The binder, a nanobody, covers a largely hydrophobic surface on a LytTR family transcriptional regulator from Rhodocytophaga rosea, made up of strands, helical segments and the loops around them. All structures and changes in binding here come from computation, not measurement.

Target: MLCLYSEEKETFVLTHDNKTYLIDLSLDKLAEQLPASLFFRANRKFIVAATIVNSMQADTYGKLLVHLKAHPKLPPNLTISRDKAPAFRQWLKR

Starting binder: QVQLQESGGGLVQAGGSLRLSCAASGNTLLILAMGWYRQAPGKERELVASISSDGRTDYADSVKGRFTISRDNAKNTVYLQMNSLKPEDTAVYYCAALKLIIIRGSGNPNAVKYYWGQGTQVTVSS

This is the structural model for those sequences.
């Protein structure tokens, strides 16, 4: 499982074999249940596993621009808020 | 549902080695992690080792350097190589799988579930 994302008010799971599955729980509820060691709530729209992160860089406002693995259903990058950036860096280092 | 079949337990002398196997069958869609827990008599069940679907591993401090968890992706099977066994490793070892459950329209608030094997006895004699 690579990530979970919200699109058009629905929640989807993207798997390693590049299939997507619709799930009836919100990302908020899923974030409460998923192991925090394996998944990180990147922003309102995404929960990610470490394996989809290609690279990251800080912007001038302290946010992280995270470049994702190429996939037709994913954006090329995500933004991690300034407040979450230290936790994301520590989570990714494990 | 997921069914977990353990094998490889037994009796071994201290300092010896055993290799446990756990094969997952049935509905193996969206298994997030697999691993091994153990329970000694009079004690609570504790995590020994886990391996995530992305290959990250975690170990109890008491087994680091002695035990190695691995996975065969093609077979949905995890292994626990147990080296330098000690009498305090004596326990029933349970395979566990953590799965994301896809439930449409059920109203079920829980989407993440553990599945357990029947357990295999490991006994380390002094």
């Amino acid at each position: 499982m690579l990530c979970l994302y919200s699109e058009e008010k629905e929640t989807f799971v993207l798997t390693h074999d590049n299939k997507t599955y619709l799930i009836d729980l919100s990302l908020d509820k899923l974030a409460e249940q998923l192991p925090a060691s394996l998944f990180f709530r990147a922003n309102r729209k995404f929960i990610v596993a470490a394996t989809i992160v290609n690279s990251m860089q800080a912007d001038t406002y302290g946010k992280l621009l995270v470049h994702l693995k190429a996939h037709p259903k994913l954006p090329p990058n995500l933004t991690i808020s300034r407040d979450k950036a230290p936790a994301f860096r520590q989570w990714l280092k494990r | 549902q997921v069914q977990l079949q353990e094998s490889g337990g037994g009796l071994v002398q201290a300092g010896g080695s055993l290799r446990l196997s756990c094969a997952a069958s049935g509905n193996t869609l969206l298994i997030l992690a697999m691993g091994w827990y153990r329970q000694a008599p009079g004690k609570e069940r504790e995590l020994v080792a886990s391996i995530s679907s992305d290959g990250r591993t975690d170990y109890a401090d008491s087994v680091k350097g002695r035990f190695t968890i691995s996975r065969d992706n093609a077979k949905n099977t995890v292994y626990l190589q147990m080296n330098s066994l000690k009498p305090e490793d004596t326990a029933v070892y349970y395979c566990a799988a953590l799965k994301l459950i896809i439930i449409r329209g059920s109203g079920n608030p829980n989407a993440v579930k553990y599945y357990w094997g029947q357990g295999t006895q490991v006994t380390v004699s002094s």

Numbering runs sequentially along each chain, without an antibody scheme. At the start, the binder's CDR1 lies against target Met1, Tyr21 and Phe39, and CDR2 against Leu38 and Thr51. CDR3 runs along the target's Tyr21 to Leu25 and on to Gln33. Each mutant is compared with its parent, the best design so far.

## Mutant 1: positions 104 and 111

Here's my read on valine in place of Arg104 with glutamine in place of Ala111: probably a loss in predicted affinity. In the parent, Arg104 rests on target Leu22 and Asp24, while Ala111 sits against Leu25 and hydrogen-bonds through its backbone to Gln33. The mutant cannot be placed reliably. Losing a positive charge beside Asp24 could hurt, as could crowding at 111.

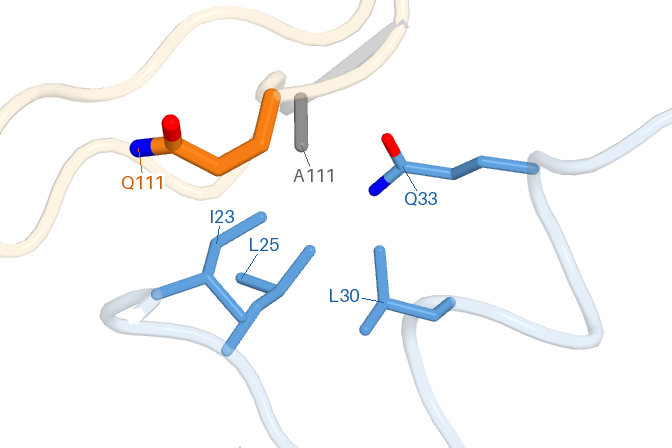
Glutamine in place of Ala111 near Leu25 and Gln33, with the old side chain gray, the new one orange and target residues blue. Dashes in these pictures mark polar contacts in a single prediction; some don't hold up in repeat predictions, and the text doesn't count them.

## Mutant 2: position 102

Leucine in place of Ile102 is predicted to be about neutral for binding. This CDR3 residue keeps its contact with target Tyr21 and adds Ile23. The two isomers seem to serve this nonpolar patch similarly, and the parent stays.

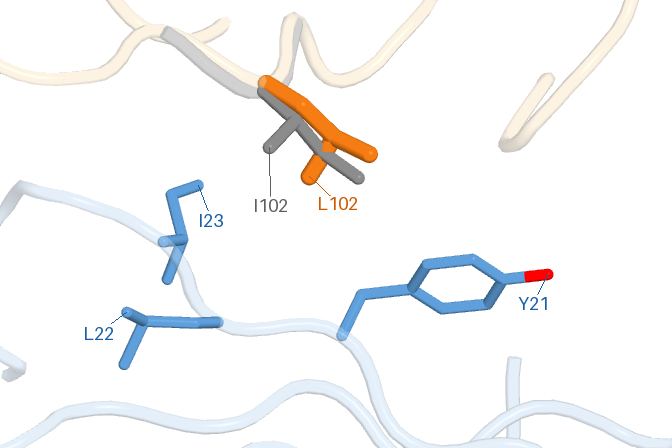
Leucine in place of Ile102, beside target Tyr21, Leu22 and Ile23.

## Mutant 3: positions 100 and 102

Against the target, the form with isoleucine in place of Leu100 and glutamine in place of Ile102 is modelled as roughly on a par with the parent. Position 100 keeps target Met1 but loses Val13 and Ile23. Gln102 leaves Tyr21 for Ile23, Asp24 and Leu25, and binder Asp54 gains a hydrogen bond to the Thr51 backbone. Gains may offset losses, and neither replacement is kept.

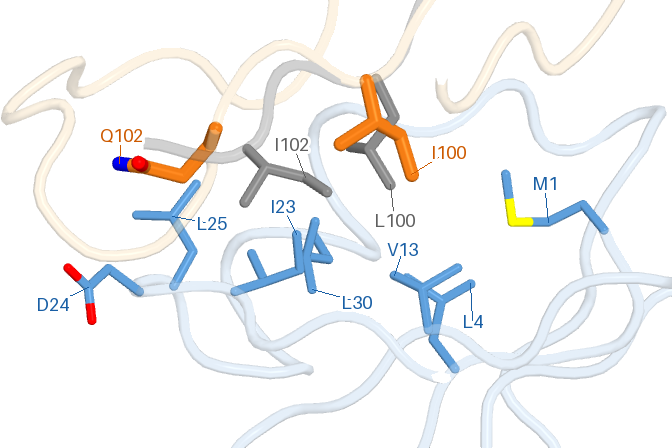
Isoleucine in place of Leu100 and glutamine in place of Ile102, near target Met1, Val13, Ile23 and Asp24.

## Mutant 4: positions 53 and 112

With glutamate in place of both Ser53 and Val112, predicted affinity is seemingly far lower than the parent's. Ser53 in CDR2 only grazes target Met1, while Val112 leans on Gln33 and hydrogen-bonds to it through its backbone. No dependable binding mode emerges. Burying either carboxylate in this largely nonpolar surface could be costly.

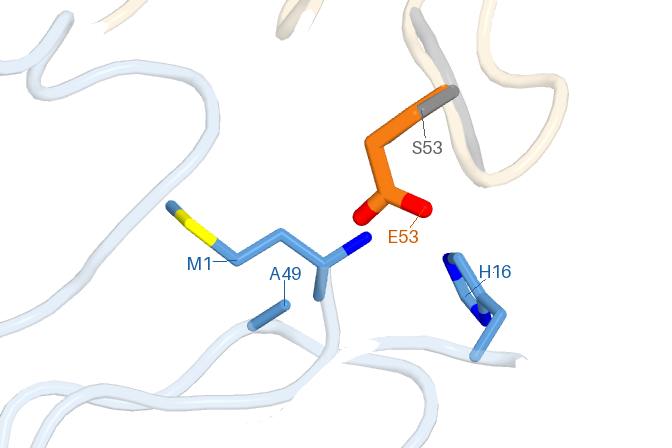
Glutamate in place of Ser53, laid onto the parent's pose near target Met1, His16 and Ala49.

## Mutant 5: positions 32 and 52

Entry for methionine in place of Leu32 with valine in place of Ser52. Predicted verdict: impaired binder. Leu32 in CDR1 lies against target Met1 and Phe39, and Ser52 in CDR2 against Leu38. Both new side chains are hydrophobic, so shape may be the problem, but the modelled complex is too uncertain to tell.

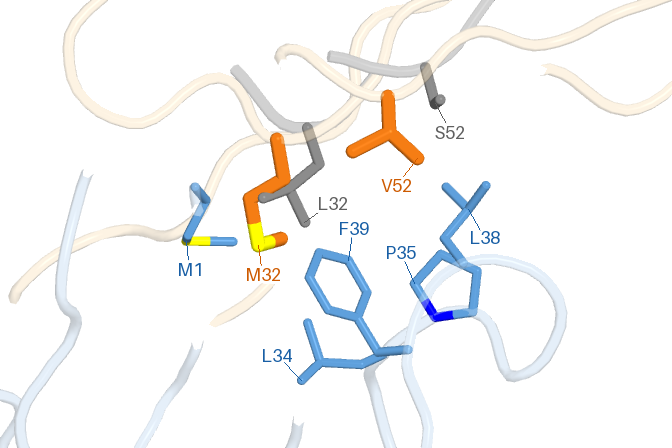
Methionine in place of Leu32 and valine in place of Ser52, near target Met1, Leu38 and Phe39.

## Mutant 6: positions 53 and 110

My read on phenylalanine in place of Ser53 with histidine in place of Asn110: probably a gain in predicted affinity. Where serine skimmed target Met1, the ring nestles among Met1, Leu38, Phe39 and Ala49. His110 remains peripheral, brushing Leu25 and Gln33. Binder Leu100 loses Ile23, and Val112 no longer leans on Gln33. Filling a hydrophobic hollow is a plausible explanation, though Phe53 is not tested alone. Both replacements carry forward.

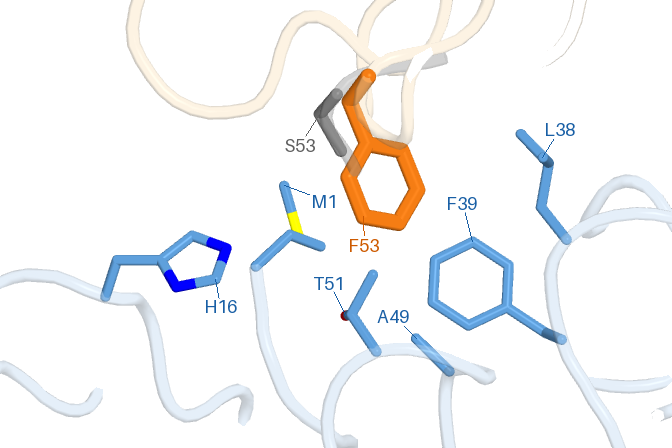
Phenylalanine in place of Ser53, among target Met1, Leu38, Phe39 and Ala49.

## Mutant 7: positions 32 and 109

Tyrosine in place of Leu32 with glycine in place of Pro109 is predicted to be strongly unfavorable for binding. The parent's Leu32 meets target Met1 and Phe39, and its Pro109 backbone hydrogen-bonds to Gln33. The mutant's placement is unreliable. Tyrosine may be too bulky or polar here, and glycine may loosen the CDR3 segment facing Gln33.

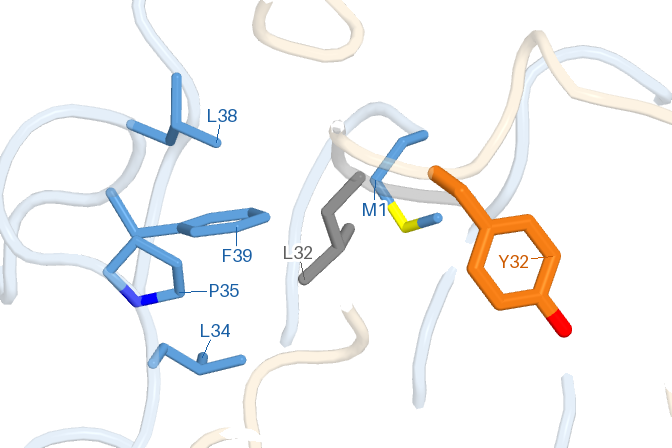
Tyrosine in place of Leu32, laid onto the parent's pose near target Met1, Pro35 and Phe39.

## Mutant 8: positions 102 and 107

The form with leucine in place of Ile102 and arginine in place of Gly107 is expected to perform better against the target than the parent. Leu102 adds target Val13 to its Tyr21 contact. Binder Ile103 gains a main-chain hydrogen bond with Asp24, and Val112 settles on Gln33 and Leu34. Position 107 has no lasting contact before or after. Since leucine alone was about neutral in an earlier parent, Arg107 may help indirectly, or leucine may fit this parent better. Both are kept.

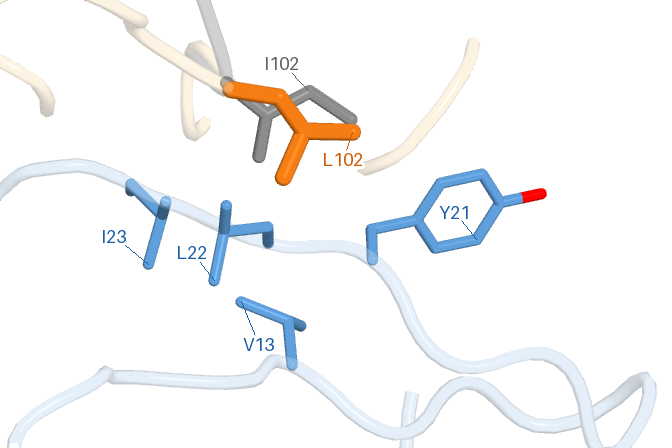
Leucine in place of Ile102, beside target Val13 and Tyr21.

## Mutant 9: positions 56 and 110

With tryptophan in place of Arg56 and tyrosine in place of His110, computed affinity appears much lower than the parent's. Arg56 in CDR2 hydrogen-bonds to the backbones of target Ser37 and Arg94, despite sharing the latter's charge. Tryptophan keeps the Ser37 bond and touches Leu38, Ala50, Leu92 and Arg94. Position 110 moves from the edge of Gln33 to Tyr21 and forms main-chain bonds with Leu22 and Asp24. The binder sits differently, so these contacts probably replace the old fit instead of adding to it.

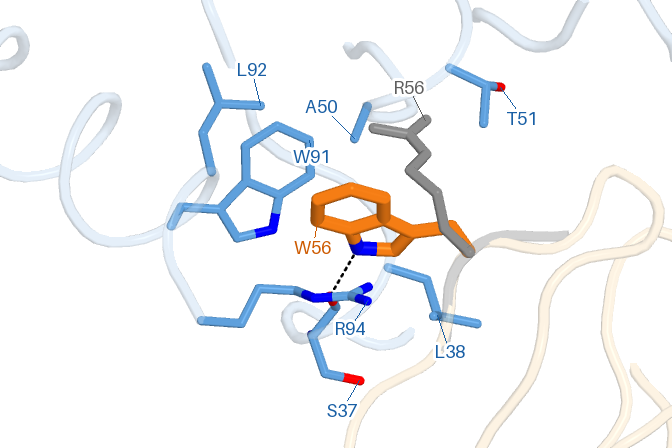
Tryptophan in place of Arg56 near target Ser37, Leu38 and Arg94, with the old binder laid onto the new pose.

## Mutant 10: position 102

Entry for glycine in place of Leu102. Computed verdict: impaired binder. Side-chain contact with target Val13 and Tyr21 gives way to a main-chain bond with Asp24. Binder Ile103 trades its Asp24 bond for contact with Tyr21, the Arg104 and Ser106 backbones bond to Leu22 and Asp24, and Val112 stops leaning on Gln33 and Leu34. The rearranged loop apparently cannot make up for the missing leucine.

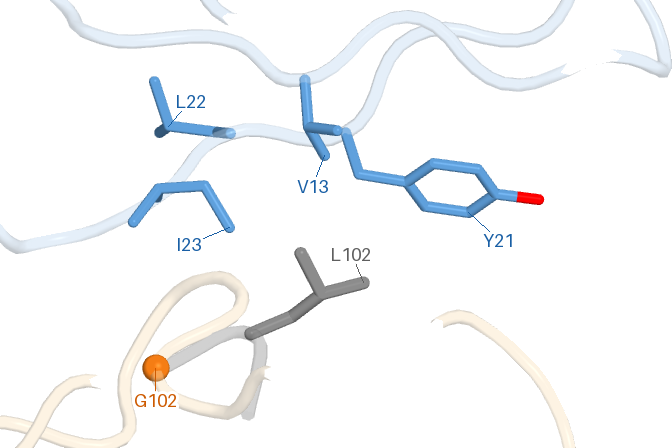
Glycine in place of Leu102, near target Val13, Tyr21 and Leu22.

## Mutant 11: positions 102 and 111

Here's my read on threonine in place of Leu102 with tyrosine in place of Ala111: probably a large loss in predicted affinity. The model settles on no trustworthy arrangement. Threonine offers target Val13 and Tyr21 less nonpolar surface, and a ring at 111 may disrupt the backbone bond to Gln33. Either could be responsible.

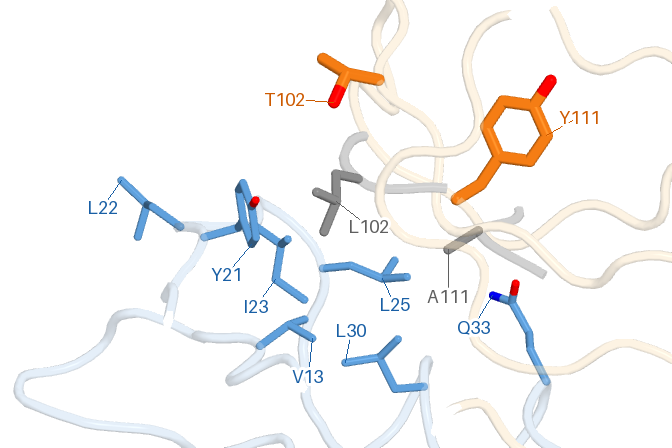
Threonine in place of Leu102 and tyrosine in place of Ala111, near target Val13, Tyr21, Leu25 and Gln33.

## Mutant 12: position 105

Tyrosine in place of Gly105 is predicted to be favorable for binding. Like glycine, it hydrogen-bonds to target Asp24 through its backbone, and the ring adds no clear contact. Elsewhere, binder Leu30, Leu32 and Phe53 leave Met1, and Phe53 picks up Leu2. The contacts do not explain the gain, although tyrosine may stiffen CDR3. This mutant becomes the parent.

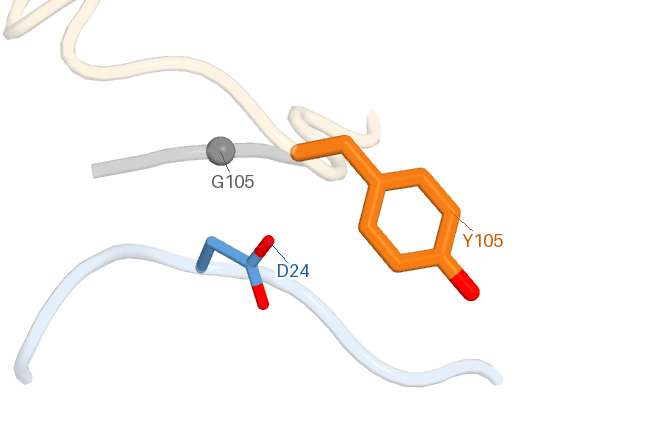
Tyrosine in place of Gly105, beside target Asp24.

## Mutant 13: positions 30 and 105

Against the target, the form with isoleucine in place of Leu30 and leucine in place of Tyr105 is modelled as performing far worse than the parent. Position 30 in CDR1 keeps target Thr15 but loses Val13. The backbone bonds from 105 and Ile103 to Asp24 disappear, and binder Leu32 and Leu98 leave Pro35, though Leu100 regains Ile23. The pair seems to loosen both loops' hold.

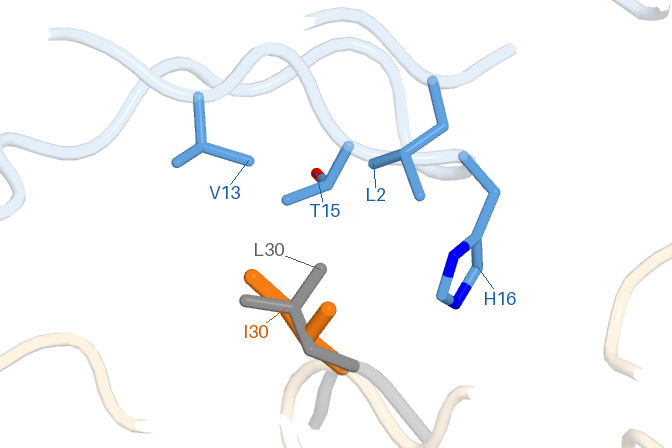
Isoleucine in place of Leu30, near target Val13 and Thr15.

## Mutant 14: positions 53 and 102

With asparagine in place of Phe53 and valine in place of Leu102, predicted affinity is seemingly far below the parent's. Asn53 gives up target Leu2, Leu38, Phe39 and Ala49 and only brushes Met1. Val102 loses Val13 and just skims Tyr21 to Ile23. Binder Leu32 and Leu100 return to Met1, while contacts with Thr15 and Pro35 lapse. Both hydrophobic sites are probably underfilled.

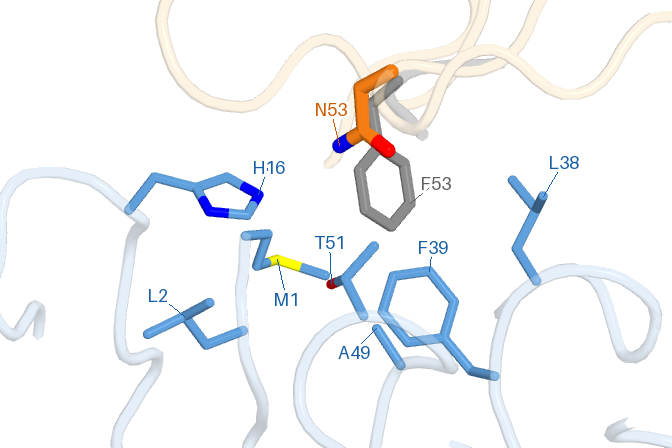
Asparagine in place of Phe53, near target Leu2, Leu38, Phe39 and Ala49.

## Mutant 15: positions 32 and 54

Entry for phenylalanine in place of Leu32 with isoleucine in place of Asp54. Predicted verdict: impaired binder. Phe32 adds target Met1, Leu34 and Leu38 to Pro35 and Phe39, and Ile54 rests on Thr51, which aspartate only grazed. However, binder Leu30 shifts from Val13 and Thr15 to Met1, and Phe53 loses Leu2. The added bulk may displace well-seated neighbors.

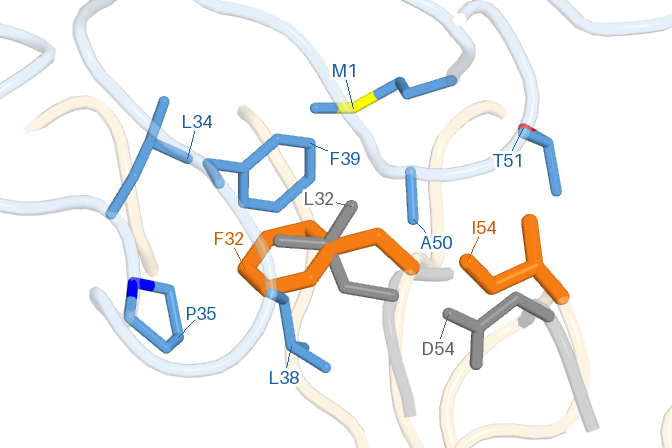
Phenylalanine in place of Leu32 and isoleucine in place of Asp54, near target Pro35, Phe39 and Thr51.

## Mutant 16: positions 102 and 108

My read on proline in place of Leu102 with histidine in place of Asn108: probably a steep drop in predicted affinity. Proline keeps target Tyr21 but loses Val13, and position 108 drifts from the fringe of Leu25 to that of Asp24. Contacts from binder Leu30 to Thr15, Leu32 to Pro35 and Phe53 to Leu38 also go. Proline may distort CDR3, though its effect is not isolated.

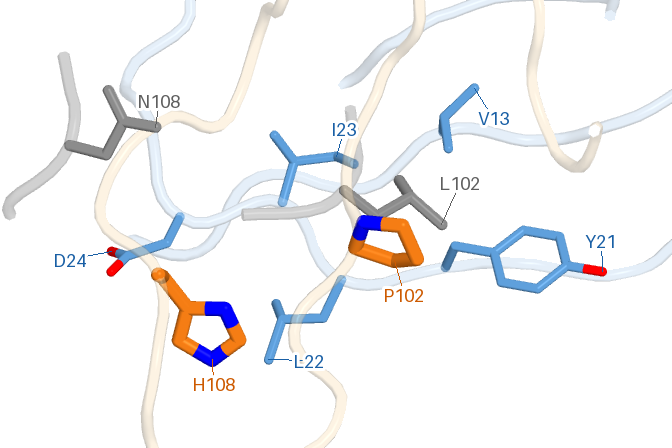
Proline in place of Leu102 and histidine in place of Asn108, near target Val13, Tyr21 and Asp24.

## Mutant 17: position 102

Glycine in place of Leu102, now alongside Tyr105, is predicted to be strongly unfavorable for binding. Glycine again swaps target Val13 and Tyr21 for a main-chain bond with Asp24. Binder Ile103 loses its own Asp24 bond, Arg104 its salt bridge to Asp24, and Leu30 its contact with Val13. Leucine appears to help hold its neighbors in position.

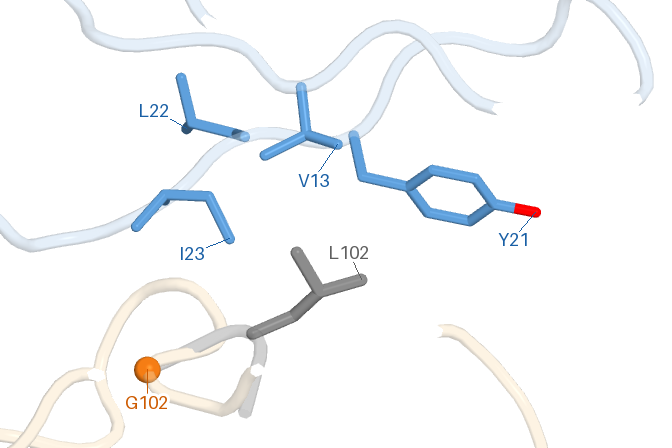
Glycine in place of Leu102, near target Val13, Tyr21 and Ile23.

## The resulting design

Mutant 12 is the best overall, carrying Phe53, Leu102, Tyr105, Arg107 and His110. It is predicted to bind far better than the starting nanobody, and its interface is modelled with confidence.

Final binder: QVQLQESGGGLVQAGGSLRLSCAASGNTLLILAMGWYRQAPGKERELVASISFDGRTDYADSVKGRFTISRDNAKNTVYLQMNSLKPEDTAVYYCAALKLILIRYSRNPHAVKYYWGQGTQVTVSS

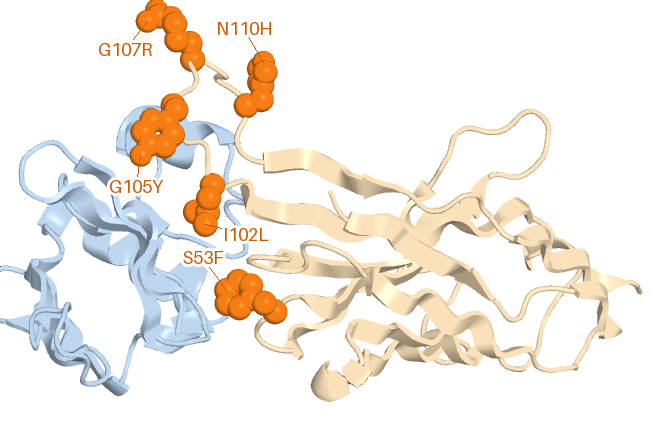
The final complex, with the target pale blue, the binder pale orange and side chains that differ from the start as orange spheres.

## What this target wants

The predictions favor well-fitted hydrophobic side chains: phenylalanine at binder position 53 against target Leu2, Leu38, Phe39 and Ala49, and leucine at 102 against Val13 and Tyr21. Binder leucines 29, 30, 32, 98 and 100 complete the cover over Val13, Thr15, Tyr21, Pro35 and Phe39.

They also favor a CDR3 that offers its backbone to the target, from Ile103 and Tyr105 to Asp24 and from Pro109, Ala111 and Val112 to Gln33. Binder Arg104 pairs with Asp24, and Arg56 bonds to the Ser37 backbone.

The clearest thing to avoid is glycine at 102. On weaker evidence from paired replacements, the predictions also disfavor short side chains at 102, glutamate or asparagine at 53, charge at 112, and extra bulk at 32, 56 or 111. New contacts seem to help only when the surrounding fit survives.